The target is the ribonuclease P protein component from Planctomycetota.

Target sequence: MKRFSFPKKKRLVSNEQFKAVLSRSRRSSNGLLILYMAENDCGYCRLGVSIGKSSGNAVVRNRLKRLLREAFRQNQHQIPAGFDYVLMISPRWSRKSNVEKNLKLPIFEQVEASLLALINSNIKD

Starting nanobody (VHH), numbered sequentially along the chain: QLQLVESGGGLVQAGGSMRLSCAASRNVRSYLWGWHRQAPGKQRELVAKIRGLRPGQADSVKGRFTISRDNTKNTVYLQMNSLKVEDTAVYYCAAVDPDSADDYWGQGTQVTVSS

Here is the predicted structure of the unmutated complex.
């Protein structure tokens, strides 16, 4: 049973798609994440994840991408349809977790809580 | 400054029940709460979580464990039923501030299930 399917059509993958979302989106952030959110015309959610080098080495960045995608996938039922979303790691987390070069990866629950807090703040806006 | 204190652990026979409690030092209604466990030689794993009034549980404990909260007492509970020897572990209460992403952990309580 695939309760949390996330097919390829729901992924933002091209540079043009990213540029389009970022140019027309609302931006919000908290201690862990930056969220860009823009209306789309396809009716379902699409997600792009962009993790910069300031978040850590390649192992760290790939783990973060997986965590963000999984948190989004598991919570699609609570995330408004009809929007494109781009997620990035907040510099506040990168600075905090890189104290003395000791990068700390968040656990899934931190990512999930942060994501839903940002989503909820944008709904009530 | 948030402190979490677990209680309710101990020795129990297989098939039995046990209720863990996690008392928080202040009101944190917006936080995501979870119970984790770590068995000897294993990685710590999430067992159950609750966000607002929406509980969740890990597949390994399907239908046997229930998380709940009492906002008037700033306390979160884990009701464990039909306990198995493989449920033996140190159980940790955890809370996550959704705005800062800071996490807070208790010191853990031992649960030992004997056959």
């Amino acid at each position: 049973m695939k309760r949390f399917s996330f097919p390829k059509k729901k992924r933002l993958v091209s540079n043009e798609q990213f540029k389009a979302v970022l140019s027309r989106s609302r931006r919000s952030s908290n201690g862990l994440l930056i969220l860009y959110m823009a209306e789309n015309d396809c009716g379902y959610c699409r997600l792009g994840v962009s993790i910069g080098k300031s978040s850590g080495n390649a192992v760290v960045r790939n783990r973060l991408k997986r965590l963000l995608r999984e948190a989004f996938r598991q919570n699609q039922h609570q995330i408004p349809a009809g929007f494109d979303y781009v997620l990035m790691i907040s510099p506040r987390w990168s600075r905090k977790s890189n104290v003395e070069k000791n990068l700390k990866l968040p656990i899934f629950e931190q990512v999930e809580a942060s994501l839903l807090a940002l989503i909820n703040s944008n709904i009530k806006d | 400054q948030l402190q979490l204190v677990e209680s309710g652990g101990g020795l129990v026979q297989a098939g039995g029940s046990m209720r863990l409690s996690c008392a928080a030092s202040r009101n944190v209604r917006s936080y995501l709460w979870g119970w984790h466990r770590q068995a000897p030689g294993k990685q710590r794993e999430l067992v159950a979580k609750i966000r607002g009034l929406r509980p969740g549980q890990a597949d390994s404990v399907k239908g046997r464990f229930t998380i709940s909260r009492d906002n008037t007492k700033n306390t979160v509970y884990l009701q464990m039923n039909s306990l198995k020897v493989e449920d033996t572990a140190v159980y940790y209460c955890a809370a996550v501030d959704p705005d800062s992403a800071d996490d807070y952990w208790g010191q853990g309580t031992q649960v030992t299930v004997s056959s």

All structures and outcomes here are computed predictions, and no binding has been measured.

If the binder is given D to F at position 103, it will likely bind the target about as well as the starting design does. In CDR3, D103 rests against the target's Q110, and F103 keeps that contact while also reaching the target's I107. The added contact brings no clear benefit, so the starting design remains the reference, the design to beat.

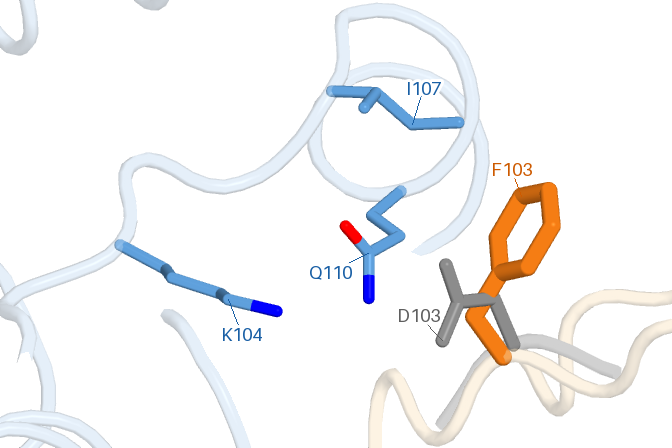
D to F at position 103 beside target K104, I107 and Q110, with the old side chain gray, the new one orange and target residues blue. Throughout, dashed lines are the polar contacts of just the one model drawn; only those that persist from model to model count as bonds in the text.

The mutant with D to L at position 103 is predicted to gain a great deal of affinity. Like phenylalanine, leucine adds target I107 to the existing contact with Q110. Both replace a charge with a hydrophobic group, so the difference may lie in shape, with the branched leucine fitting better than a flat ring. This mutant becomes the reference.

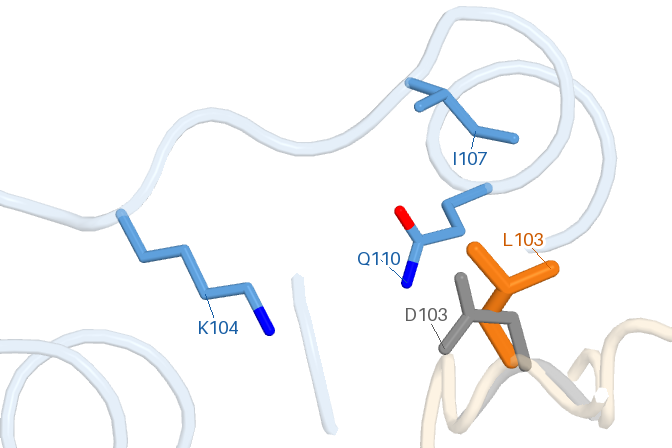
D to L at position 103, with target K104, I107 and Q110.

Q to Y at position 57 leaves the binder's modelled hold on the target tighter than that of the reference. Neither residue at this CDR2 position makes a lasting contact with the target, so the contacts do not explain the gain. Y57 joins L103 in the reference.

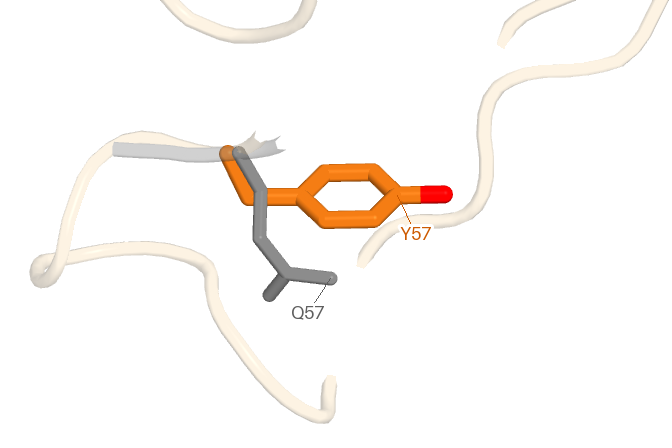
Q to Y at position 57, with no target residue near enough to be drawn.

In silico, L to Q at position 103 should lower affinity sharply. Glutamine lies against target I107 and Q110 just as leucine does, but it ends in a polar amide. Taken with aspartate and phenylalanine, this suggests that the site rewards a side chain that is both nonpolar and suitably shaped. L103 stays.

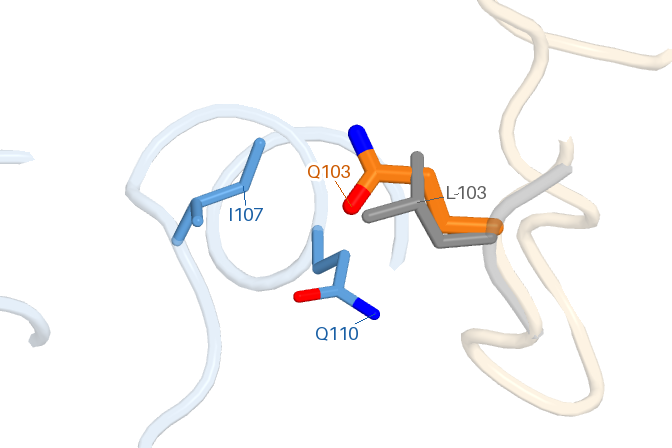
L to Q at position 103, with target I107 and Q110.

Scoring S to D at position 100 suggests poorer predicted binding. This CDR3 residue makes a backbone hydrogen bond to target K96 before and after, so the contacts show no cause. One possibility is that another negative charge between the binder's D99 and D102 is unfavorable for the loop. The reference keeps S100.

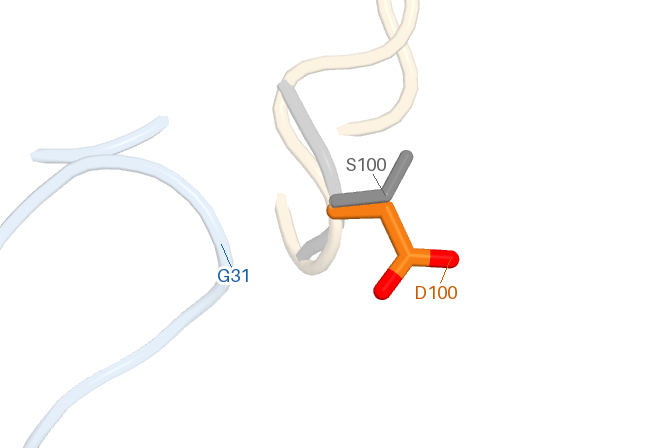
S to D at position 100, with target G31.

Should V to I at position 96 be adopted, the target is expected to be held about equally tightly. V96 in CDR3 sits against E109, Q110 and A113 on a target helix. Isoleucine, one carbon larger, keeps the first two contacts and loses A113. The extra bulk offers no advantage, and V96 stays.

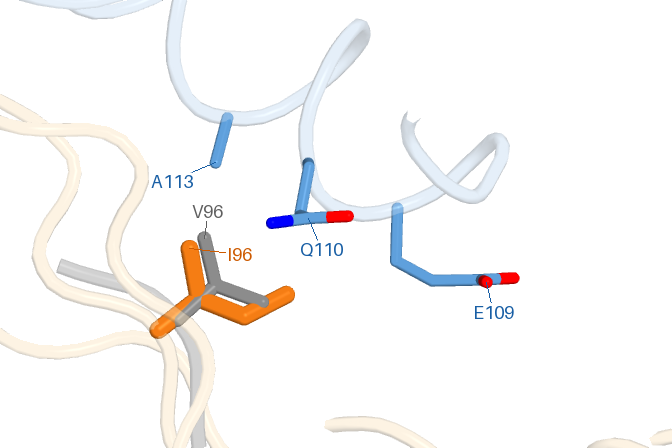
V to I at position 96, with target E109, Q110 and A113.

If the binder is given both W to M at position 33 and R to F at position 51, it is predicted to bind better. Position 33 in CDR1 has no stable target contact with either residue. In CDR2, R51 hydrogen bonds to target Q78 and leans on L116, whereas F51 gives up the bond and covers both A113 and L116. The backbone hydrogen bond from binder S100 to target K96 also disappears. An aromatic ring plausibly suits the nonpolar patch on the helix, but the substitutions come together, so neither can take the credit alone. Both enter the reference.

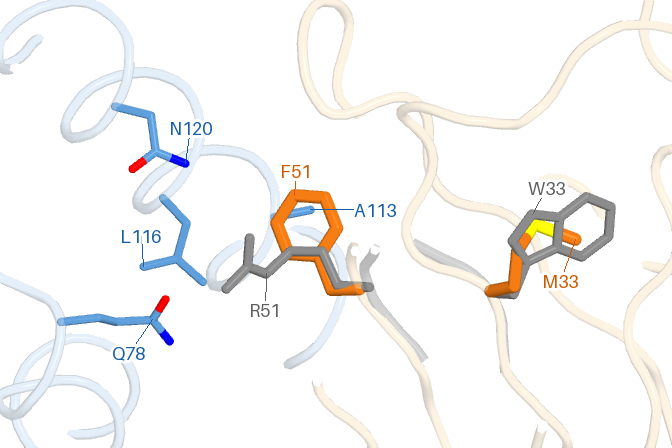
R to F at position 51 and W to M at position 33, with target Q78, A113, L116 and N120.

The mutant combining R to S at position 54 with D to E at position 102 roughly keeps its predicted affinity. In CDR2, serine loses the hydrogen bond that R54 makes to target H77. In CDR3, glutamate preserves the negative charge of D102 and its salt bridge with target K96. Either both changes matter little or they offset each other, and neither is carried forward.

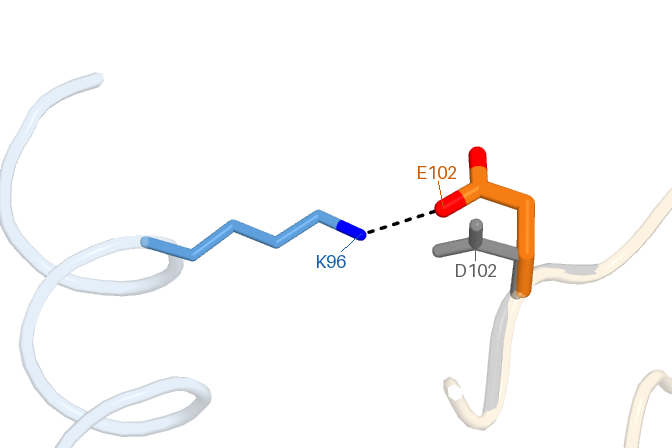
D to E at position 102, with target K96.

D to N at position 99 leaves the computed hold on the target much as it is in the reference. This CDR3 residue hydrogen bonds to target G31 backbone to backbone, and asparagine does the same. A bond between main-chain atoms needs no side-chain charge, which probably explains the tolerance. D99 is retained.

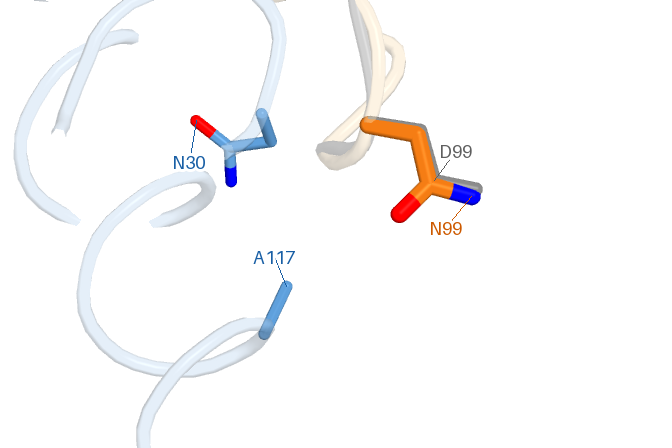
D to N at position 99, with target N30 and A117.

In silico, K to I at position 49 should reduce affinity. K49 in CDR2 forms a salt bridge with target E112, while isoleucine only grazes E109 and E112. The shorter, uncharged side chain presumably leaves this acidic part of the helix without its positive partner. The reference keeps K49.

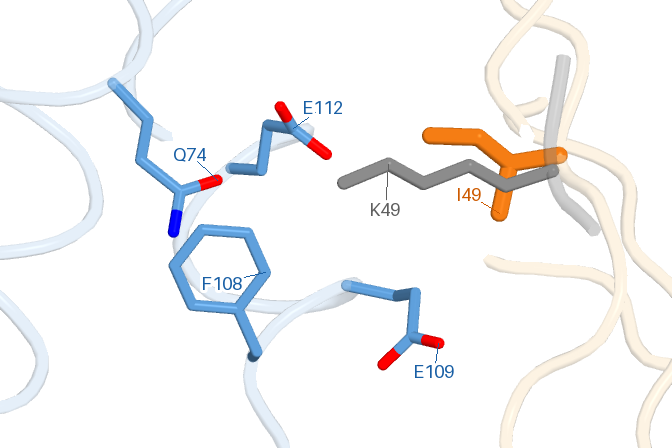
K to I at position 49, with target Q74, F108, E109 and E112.

Scoring V to L at position 96 points to weaker predicted binding. Leucine keeps valine's contacts with target E109 and Q110 and loses A113. Isoleucine loses that same contact without penalty, so the loss alone is not the explanation. Valine and isoleucine both branch at the carbon next to the backbone, and that shape may fit better than leucine's more distant fork. V96 remains.

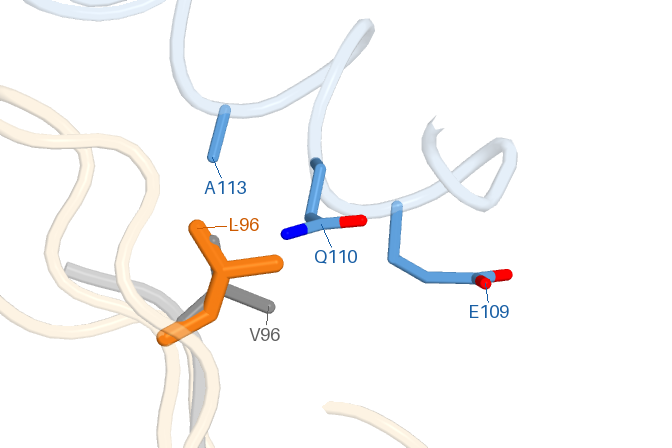
V to L at position 96, with target E109, Q110 and A113.

Should R to S at position 54 be adopted alone, the target is predicted to be held about as tightly as before. The hydrogen bond to target H77 goes again, while binder K49 gains a packing contact with target E112. The H77 bond thus appears dispensable, which also suggests that glutamate at position 102 has little effect in the earlier pair. The reference is unchanged.

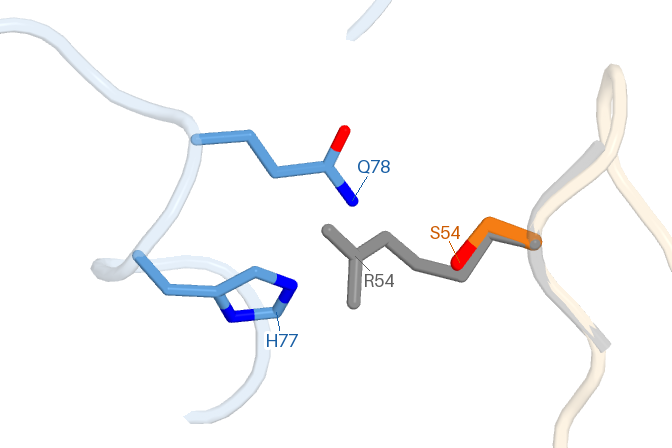
R to S at position 54, with target H77 and Q78.

If the binder receives S to R at position 100 and A to T at position 101, it is expected to bind worse. S100 only brushes target G31, L32 and K96, and arginine restores the backbone hydrogen bond to K96. A101 nestles against target L32 and W93 and makes a backbone hydrogen bond to Q110. Threonine keeps that bond, touches target G31, L32 and Q110, and adds a hydrogen bond to the backbone of target L32, but loses W93. More hydrogen bonds therefore need not mean a better design. The larger side chains may crowd the loop, though their effects cannot be separated, and both are dropped.

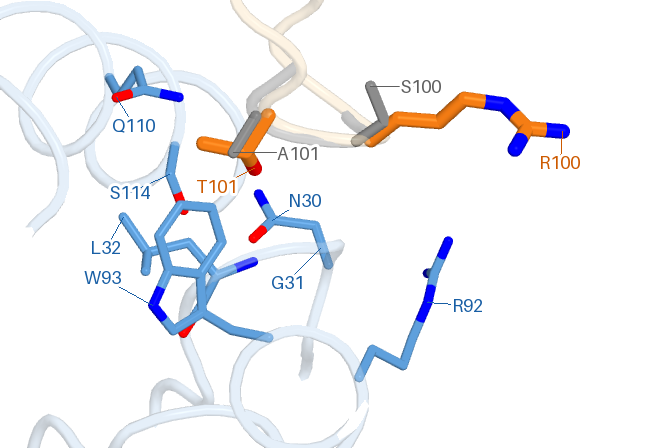
S to R at position 100 and A to T at position 101, with target N30, G31, L32, R92, W93, Q110 and S114.

The mutant with S to T at position 100 is predicted to keep about the same affinity. Serine's glancing contacts with target G31, L32 and K96 shrink to a light touch on G31. With so little contact at stake, one small hydroxyl side chain seems to serve as well as another. S100 stays.

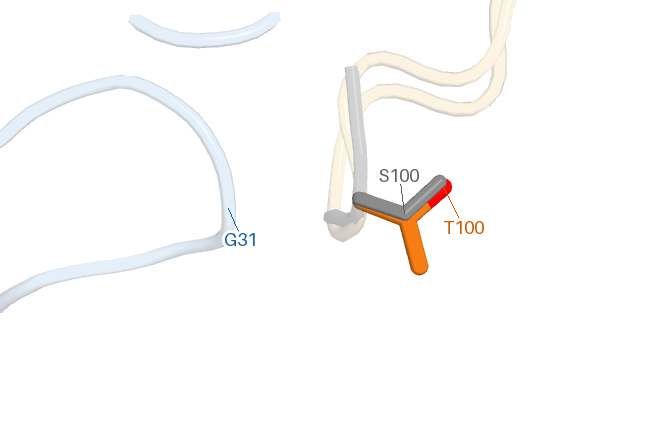
S to T at position 100, with target G31.

A to G at position 101 leaves the modelled grip on the target essentially unchanged. Removing the methyl group removes the packing against target L32 and W93, but the backbone hydrogen bond to Q110 survives. The backbone may matter more here than the side chain, and losing W93 is unlikely by itself to explain the result for the mutant containing T101. A101 is kept.

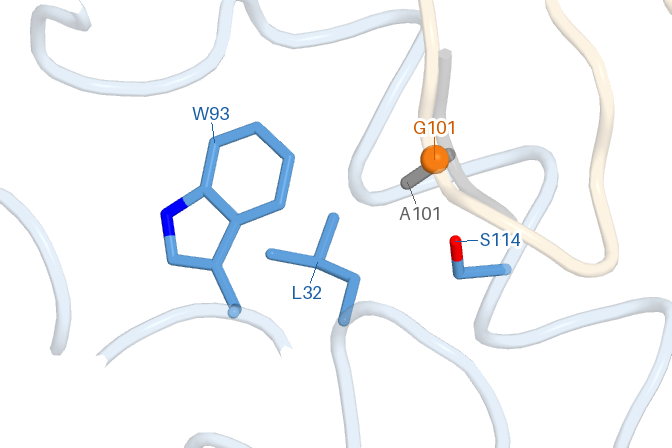
A to G at position 101, with target L32, W93 and S114.

In silico, L to T at position 32 should weaken binding. The binder's L32, in CDR1, presses against target E109 and A113, whereas the smaller, more polar threonine scarcely reaches A113. Binder F51 also loses its contact with A113, which suggests that leucine both covers the helix and helps position the ring. The reference keeps its leucine.

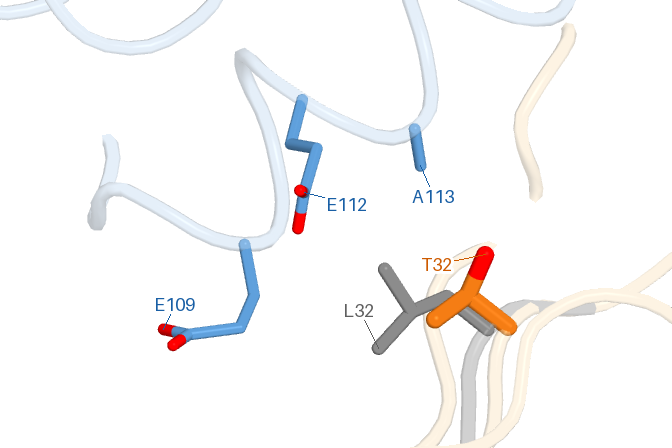
L to T at binder position 32, with target E109, E112 and A113.

The best design overall carries W to M at position 33, R to F at position 51, Q to Y at position 57 and D to L at position 103. It is predicted to bind far better than the start, and its interface is modelled with confidence.

Final sequence: QLQLVESGGGLVQAGGSMRLSCAASRNVRSYLMGWHRQAPGKQRELVAKIFGLRPGYADSVKGRFTISRDNTKNTVYLQMNSLKVEDTAVYYCAAVDPDSADLYWGQGTQVTVSS

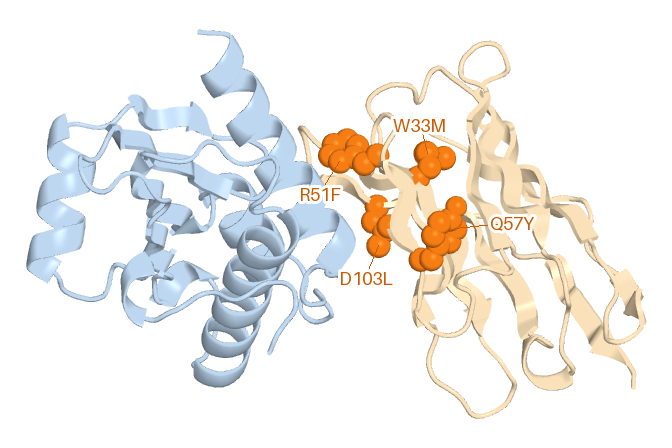
The whole final complex, with the target pale blue, the binder pale orange and the side chains that differ from the start as orange spheres.

Against this target, the predictions favor a binder that covers I107 and the adjoining helix, through L116, with well-fitted nonpolar side chains. The largest effect is at binder position 103, where leucine far outperforms aspartate, glutamine and phenylalanine. They also favor leucine at position 32 and valine or isoleucine at position 96. Phenylalanine at position 51 is favored as a pair with methionine at position 33, and tyrosine at position 57 helps without any evident contact.

Around that packing, the predictions favor lysine at binder position 49 opposite target E112, and accept either aspartate or glutamate at position 102 opposite target K96. Binder positions 99 and 101 supply backbone hydrogen bonds and tolerate asparagine and glycine respectively, while position 100 suits a small, neutral side chain. The changes predicted to weaken binding, and so best avoided, are a polar residue or phenylalanine at 103, threonine at 32, isoleucine at 49, leucine at 96, aspartate at 100, and the bulkier pairing of arginine at 100 with threonine at 101.